Mutations in an antibody Fv directed at UPF0125 protein H0V78_13370

The binder covers a patch of β-strands and adjoining loops on UPF0125 protein H0V78_13370 from a Burkholderiales bacterium, where nonpolar side chains lie among charged ones. It is an antibody Fv, numbered sequentially along each chain. Every structure and effect on binding described here comes from computation, not experiment.

Target sequence: MRRPNEALITVEIVYATVDAQTLIAMQVEARTTAAQAIAQCGILRQHPEIAKADIGIFGRPVRSDTVLRDHDRIEIYRPLINDPKHQRQSRARSSLKR

Starting Fv: VH: QVQLQESGPGLVKPSETLSLTCTVSGGSISEINYIWGWIRQPPGKGLEWIGSIYSQGIANYNPSLKSRVTISVDTSKNQFSLKMNSMTAADTAVYYCARTRQIIRVGGSFRGYSPFDYWGQGTLVTVSS VL: QSALTQPPSVSGAPGQRVAISCTGSSAKVDDGIIIHWYQQLPRTAPKLLIYGGTNRASGVPDRFSGSQSGTSASLVITGLQPEDEADYFCQSYRRRKSLSVFGTGTKVTVL

Structure prediction before any mutation:
Amino acid sequence: MRRPNEALITVEIVYATVDAQTLIAMQVEARTTAAQAIAQCGILRQHPEIAKADIGIFGRPVRSDTVLRDHDRIEIYRPLINDPKHQRQSRARSSLKR
Amino acid sequence: QVQLQESGPGLVKPSETLSLTCTVSGGSISEINYIWGWIRQPPGKGLEWIGSIYSQGIANYNPSLKSRVTISVDTSKNQFSLKMNSMTAADTAVYYCARTRQIIRVGGSFRGYSPFDYWGQGTLVTVSS
Amino acid sequence: QSALTQPPSVSGAPGQRVAISCTGSSAKVDDGIIIHWYQQLPRTAPKLLIYGGTNRASGVPDRFSGSQSGTSASLVITGLQPEDEADYFCQSYRRRKSLSVFGTGTKVTVL
Repeated sequence: MRRPNEALITVEIVYATVDAQTLIAMQVEARTTAAQAIAQCGILRQHPEIAKADIGIFGRPVRSDTVLRDHDRIEIYRPLINDPKHQRQSRARSSLKR
Repeated sequence: QVQLQESGPGLVKPSETLSLTCTVSGGSISEINYIWGWIRQPPGKGLEWIGSIYSQGIANYNPSLKSRVTISVDTSKNQFSLKMNSMTAADTAVYYCARTRQIIRVGGSFRGYSPFDYWGQGTLVTVSS
Repeated sequence: QSALTQPPSVSGAPGQRVAISCTGSSAKVDDGIIIHWYQQLPRTAPKLLIYGGTNRASGVPDRFSGSQSGTSASLVITGLQPEDEADYFCQSYRRRKSLSVFGTGTKVTVL
């Protein structure tokens, strides 16, 4: 039996490298931010390069302190590496498919 | 190559609980990038998604069925399972297990969820007294 | 109930072109809907045919093609062959909810 005010929501976190995609589903407490969910899921241990990465929710860029809603998908974009046009280039190279 | 196979009873009495298991071979259910689903099809009718589960045990359910459905995963047996309570004649259907893959990307942007790329052969479940 | 609407049946003679529409019922859905297509031969499981609106799955012949605009998608079969006689289903997910939705299904009959 859950305590009062312990509402859980379900969220997903996705990050893709050139070779692979990591998709993590988890339950977090209501009012959890995107940054908090990313920290809780453990993805930073496997991919420390994304610590400063841009993030989105369903294609819309968001701040890391954005409060999540149930069924949000946090999308972590590969970091820019000293290339001001990296975002355009990344979009043009298309996604990984299986 | 990944293969999925449903197993369980073909006949269930009204008001009782259906229990089905899907055995995965040629791949690991523990692989983080995949989601495992149950879909059903009444004879002569269309496909209805029942629910899906991640290897971590997080499940999503069709809202119309959520109150009586539980999906679980057993990574040690490389299996996932469906329980559906309070069966009625309307629940007579072929039940399929299936796998869905990664999120689809377009131009580096995440767009939507992948299709079900591997399906079991299906098992007919009849609800009859 | 969020159904994707398909015609119940379409038919064509061998060699002809048939098209199957798949239409979402919600006007609230933005331009992010992705439609997948499955072929279900008689008494078999569905098989992935087209994914991401336009991409053929491995082993699918060129005569199958998909297109998508807004909340509508189309599966086209050119050069219709007897073995194409099957049920065809579109499928998508409700945005912001990872909830799968299948279309109502279309029976293709080869005359």

Initially, heavy-chain Tyr54 and Tyr113 hydrogen-bond to target Glu12, heavy-chain Ile58 rests on target Ala25, Met26 and Gln27, and the CDR-H3 loop covers target Val14, Ala16 and Leu23. The light chain reaches target Phe58 and His71. Each round mutates the running best and is compared with it.

In round 1, heavy-chain I58L/G107S with light-chain Y51L is predicted to weaken binding. The variant cannot be placed reliably on the target, so its contacts offer no explanation. Only Ile58, in CDR-H2, previously made substantial contact, suggesting that its shape may matter. The starting design is retained.

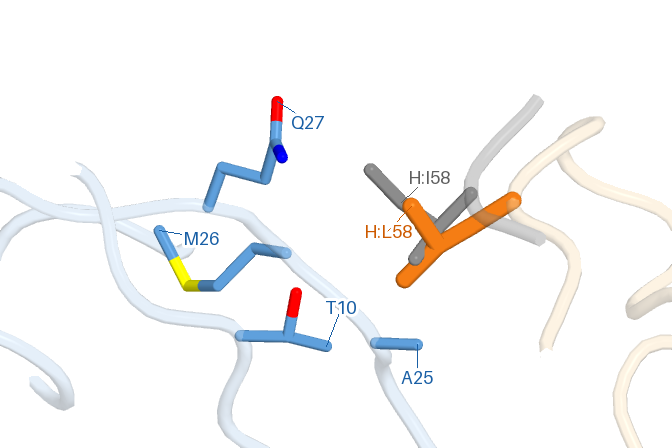
Heavy-chain I58L near target Ala25, Met26 and Gln27, with the old side chain gray, the new one orange and target residues blue. Throughout, dashed lines are the polar contacts of just the one model drawn; only those that persist from model to model count as bonds in the text.

Round 2, heavy-chain Q56N/G112Y with light-chain R94E, is predicted to strengthen binding and becomes the running best. The pose shifts, and two marginal positions engage. Asn56 hydrogen-bonds to the backbone of target Ala25, while Tyr112 lies against target Val14 and Arg73 and hydrogen-bonds to Glu75. A tyrosine plausibly suits this mixed surface by supplying both a ring and a hydroxyl, although no mutation is tested alone. Position 94 remains out of steady contact.

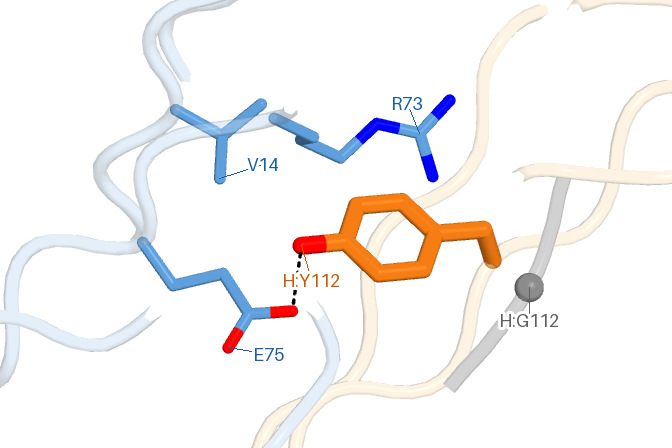
Heavy-chain G112Y with target Val14, Arg73 and Glu75.

Predicted binding is much weaker in round 3, with light-chain D31Y/R95P/R96F. Both CDR-L3 arginines previously leaned on target Phe58, and the variant has no dependable pose. Losing those side chains, or constraining the loop with proline, could be responsible.

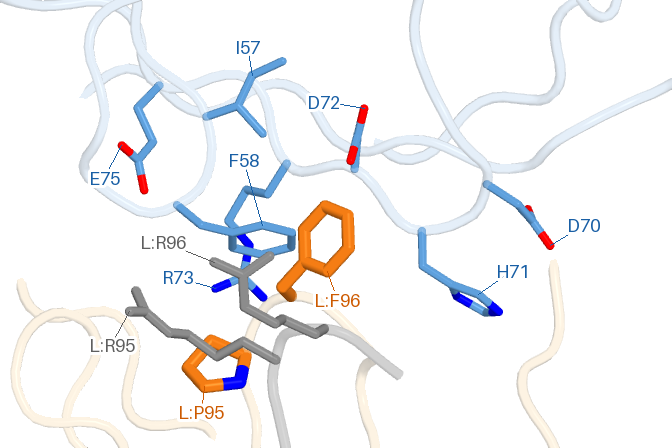
Light-chain R95P/R96F, overlaid on the earlier pose, near target Phe58, His71 and Arg73.

Heavy-chain I32N/N60Y/Q102R, in round 4, is predicted to stabilize the complex and is carried forward. Tyr60 packs against target Thr10 and His71, whereas asparagine only grazed His71, so the larger ring may help by extending the interface. Arg102 preserves glutamine's contacts with target Gln21 and Leu23, and position 32 stays peripheral. Heavy-chain Tyr112 gains a hydrogen bond to target Glu12 as Tyr54 loses its own.

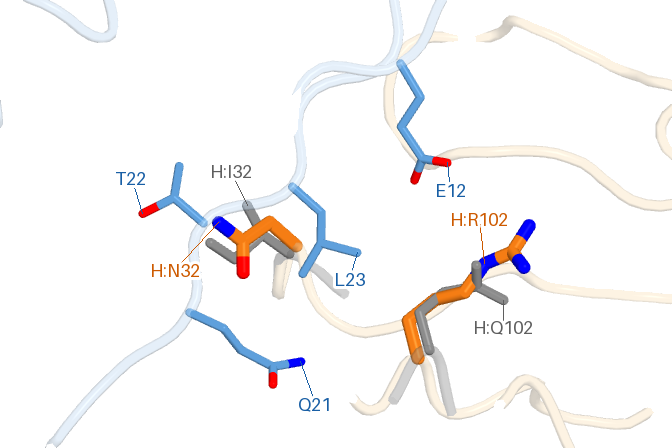
Heavy-chain I32N/Q102R near target Glu12, Gln21 and Leu23, with the old binder overlaid on the new pose.

Round 5, heavy-chain Y60F/R105S/Y112F, leaves predicted binding essentially unchanged, and the running best stands. In a shifted pose, Phe60 disengages, while Phe112 packs against target Val14, Arg73 and Leu96. Neither residue at 105 makes steady contact. Heavy-chain Tyr54 recovers the hydrogen bond to target Glu12 that position 112 gives up, which may explain why the hydroxyls appear dispensable here.

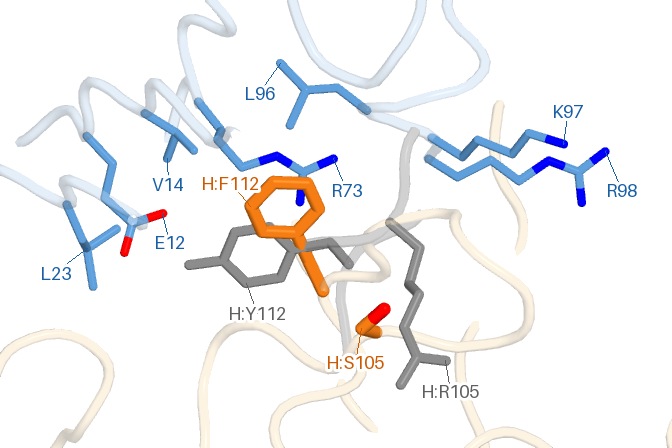
Heavy-chain R105S/Y112F with target residues including Glu12, Val14, Arg73 and Leu96.

The round 6 variant, heavy-chain R101Q/Y112N with light-chain R96L, is predicted to bind far more weakly. Asn112 still touches target Arg73 but loses tyrosine's contacts with Glu12 and Leu23. The pose moves, and heavy-chain Arg102 and Ile104 lose their backbone hydrogen bonds to target Gln21. Light-chain Leu96 still reaches target Phe58, and position 101 stays out of contact. Poorer seating of CDR-H3 is one possible cause.

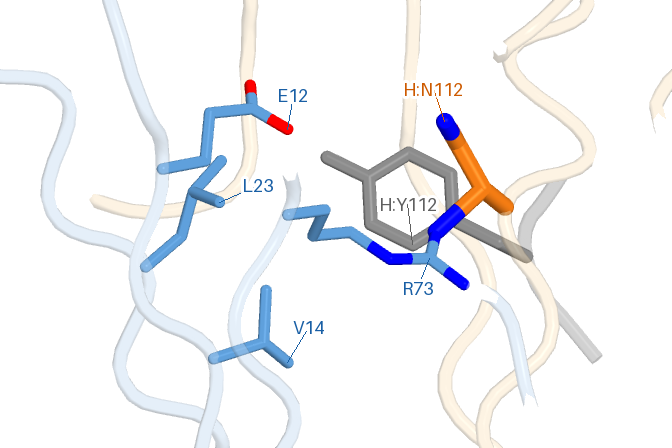
Heavy-chain Y112N with target Glu12, Val14, Leu23 and Arg73.

In round 7, heavy-chain Y60H/R102L/R105S is predicted to destabilize the complex. His60 keeps target Thr10 but loses His71. Leu102 retains the backbone hydrogen bond to target Gln21 and exchanges Leu23 for Val14. As the binder shifts, heavy-chain Asn33 and Ile58 also shed contacts, so the cost may be spread across the interface.

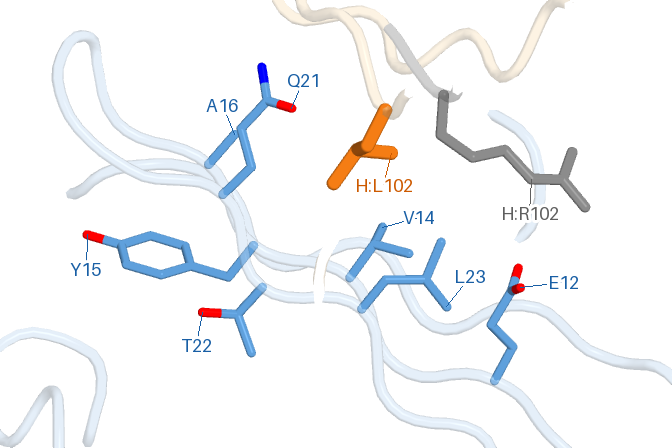
Heavy-chain R102L with target residues including Val14, Gln21 and Leu23.

Predicted binding is stronger in round 8, with heavy-chain I35Q/A59T and light-chain L99A, and this variant becomes the running best. Gln35 only brushes target Glu12, and the other mutated positions make no steady contact, so any benefit is probably indirect. Heavy-chain Tyr54 now hydrogen-bonds to target Glu12 and packs against Leu23. In this model, heavy-chain Arg102 also forms a salt bridge with Glu12, despite the nearby positive charge of target Arg73.

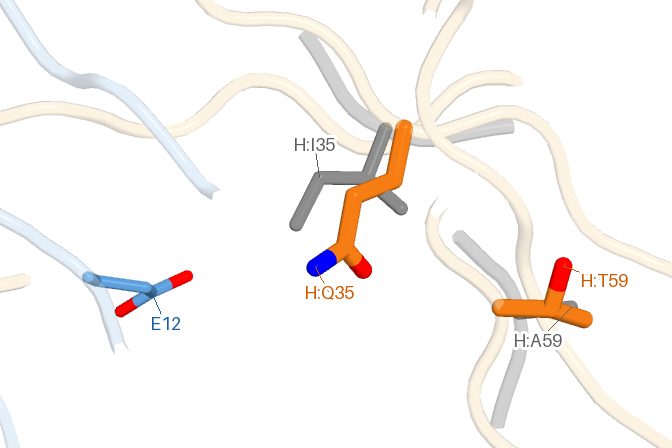
Heavy-chain I35Q/A59T with target Glu12.

Round 9, heavy-chain R102W/I103Q with light-chain R95V, is predicted to weaken binding. Trp102 keeps the contacts with target Gln21 and Leu23 but cannot form the Glu12 salt bridge. Position 103 remains marginal, and Val95 still meets target Phe58. Both replaced arginines lay near target Arg73, yet relieving that repulsion apparently fails to offset the losses.

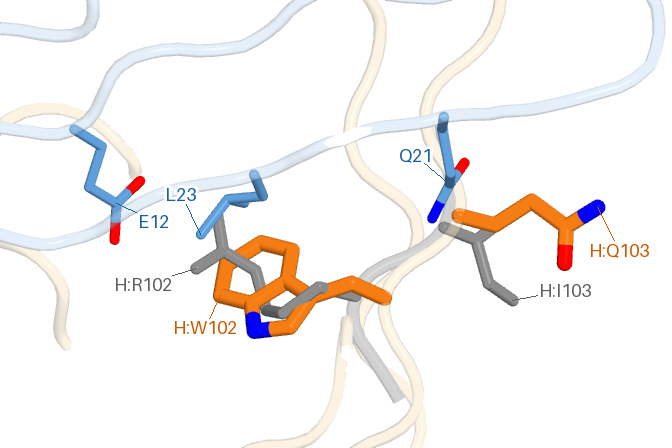
Heavy-chain R102W/I103Q with target Glu12, Gln21 and Leu23.

Heavy-chain I58T/I103G/Y112L, in round 10, is predicted to destabilize the complex greatly. The smaller Thr58 hydrogen-bonds to the backbone of target Ala25 but gives up Met26 and Gln27. Leu112 retains packing without tyrosine's hydrogen bonds to target Arg73 and Glu75. Gly103 may loosen the loop: the pose shifts, and heavy-chain Asn33 and Arg102 lose their hydrogen bonds to target Gln21.

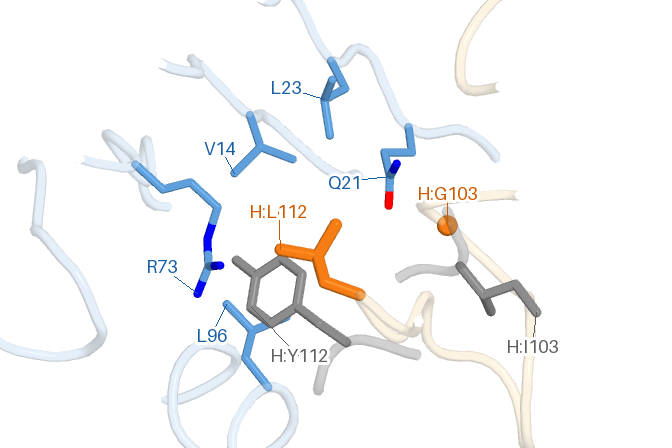
Heavy-chain I103G/Y112L near target Val14, Gln21, Leu23 and Arg73, with the old binder overlaid on the new pose.

The round 11 variant, heavy-chain R102N/Y112G/S114F, is predicted to bind more weakly. The binder shifts, Asn102 loses the salt bridge and backbone hydrogen bond, Gly112 disengages, and Phe114 scarcely reaches target Glu12. Removing the side chain at 112 comes with a smaller decline than rounds 6 and 10, suggesting that their other mutations also contribute.

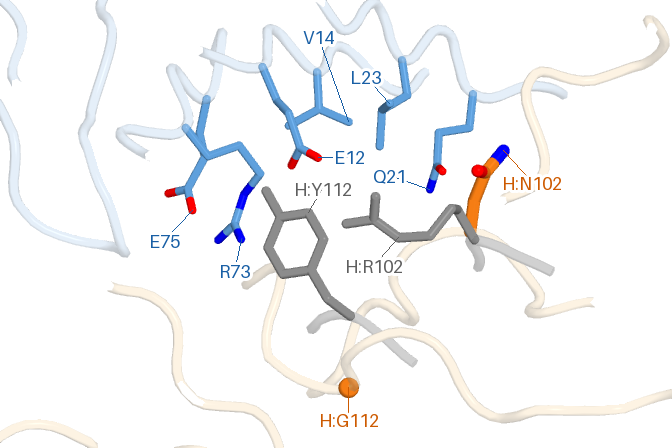
Heavy-chain R102N/Y112G with target Glu12, Val14, Gln21, Leu23, Arg73 and Glu75.

In round 12, heavy-chain I58Y/R102Y with light-chain S98L is predicted to weaken binding sharply. Tyr58 covers the same target residues as isoleucine, but Tyr102 forfeits the Glu12 salt bridge. Leu98 merely packs against target His71, to which serine hydrogen-bonded, and heavy-chain Tyr60 loses that histidine. Added bulk seems a poor substitute for these polar interactions.

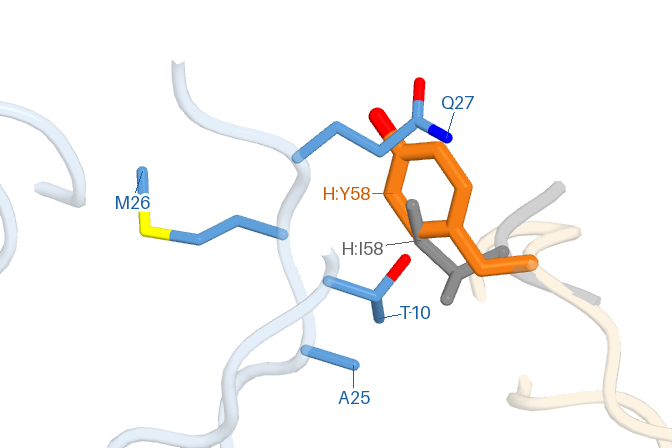
Heavy-chain I58Y with target Thr10, Ala25, Met26 and Gln27.

Predicted binding is weaker in round 13, with heavy-chain Y54H/Y60F/R102E. The shorter His54 keeps target Ala25 but loses Leu23 and the Glu12 hydrogen bond. Glu102 replaces the salt-bridge partner of target Glu12 with a like charge. Phe60 still covers target Thr10 and His71, so the loss of partners for Glu12 is the likelier cause.

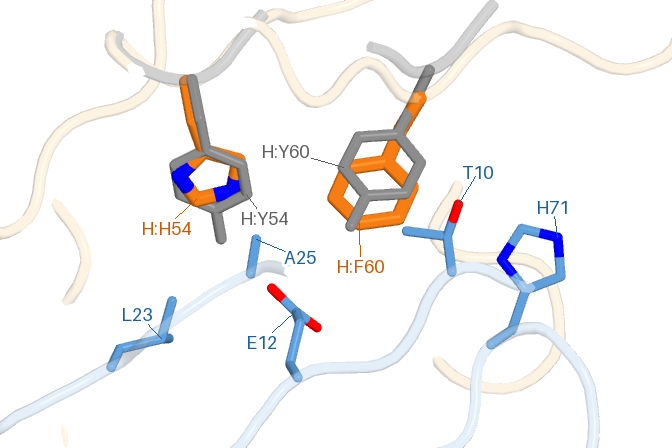
Heavy-chain Y54H/Y60F with target Thr10, Glu12, Leu23, Ala25 and His71.

Round 14, heavy-chain N56Y/I103T/F110Y, is predicted to weaken binding. Tyr56 keeps the hydrogen bond to the backbone of target Ala25 and adds packing, Tyr110 adds hydrogen bonds to the backbone of target Ala16 and Ile76, and Thr103 stays marginal. Heavy-chain Tyr60 and Ile104 lose some packing, but the contacts do not clearly account for the result.

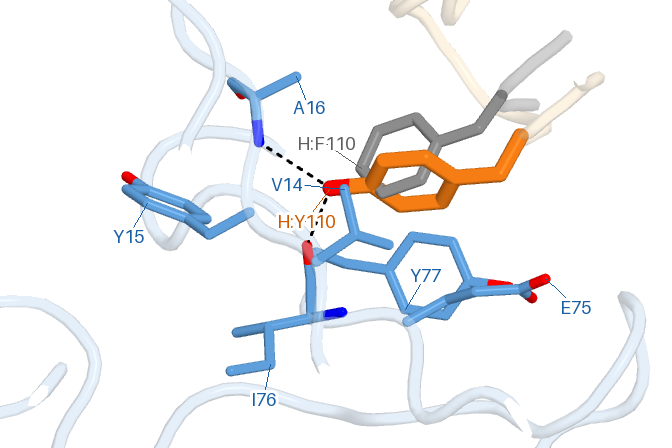
Heavy-chain F110Y with target residues including Val14, Ala16, Glu75 and Ile76.

In round 15, heavy-chain I103T with light-chain Y93V/R96N is predicted to weaken binding greatly. Asn96 only skims target Phe58, on which arginine rested, and Val93 loses tyrosine's faint contact with target Glu12. Thr103 remains peripheral. The pose shifts and heavy-chain Val106 leaves target Ala16 and Thr17, suggesting that the light chain helps position CDR-H3.

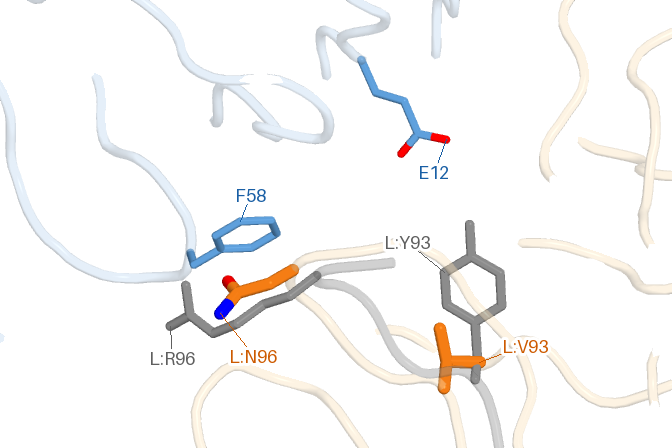
Light-chain Y93V/R96N with target Glu12 and Phe58.

The best design overall is that of round 8. It carries heavy-chain I32N/I35Q/Q56N/A59T/N60Y/Q102R/G112Y and light-chain R94E/L99A, has a confidently modelled interface, and is predicted to bind far more tightly than the starting Fv.

Final Fv: VH: QVQLQESGPGLVKPSETLSLTCTVSGGSISENNYQWGWIRQPPGKGLEWIGSIYSNGITYYNPSLKSRVTISVDTSKNQFSLKMNSMTAADTAVYYCARTRRIIRVGGSFRYYSPFDYWGQGTLVTVSS VL: QSALTQPPSVSGAPGQRVAISCTGSSAKVDDGIIIHWYQQLPRTAPKLLIYGGTNRASGVPDRFSGSQSGTSASLVITGLQPEDEADYFCQSYERRKSASVFGTGTKVTVL

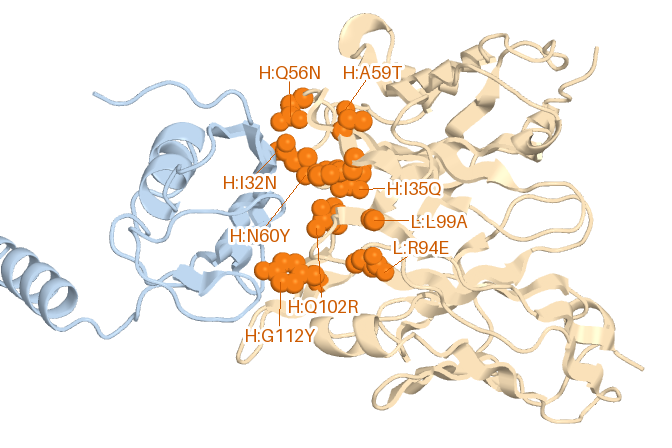
The final complex, with the target pale blue, the binder pale orange and side chains that differ from the start as orange spheres.

Because mutations come in groups, the preferences at single positions are inferences. The predictions favor polar partners for target Glu12, namely heavy-chain Tyr54 and Arg102, and an aromatic ring at heavy-chain 112 over target Val14 and Arg73. Heavy-chain Ile104, Val106 and Phe110 provide nonpolar cover around target Ala16, while Asn33 and the CDR-H3 backbone hydrogen-bond to target Gln21. In CDR-H2, the favored arrangement has Asn56 at the backbone of target Ala25, Ile58 across Ala25 to Gln27, and an aromatic residue at 60 beside Thr10 and His71. From the light chain, it has the long side chains of Arg95 and Arg96 on target Phe58 and the small, polar Ser98 at His71.

The predictions disfavor groups of mutations that remove the positive charge at heavy-chain 102, place a nonaromatic residue at 112, or replace heavy-chain Ile58, heavy-chain Ile103 or light-chain Arg96. They also caution against adding bulk or hydrogen bonds at the expense of existing contacts.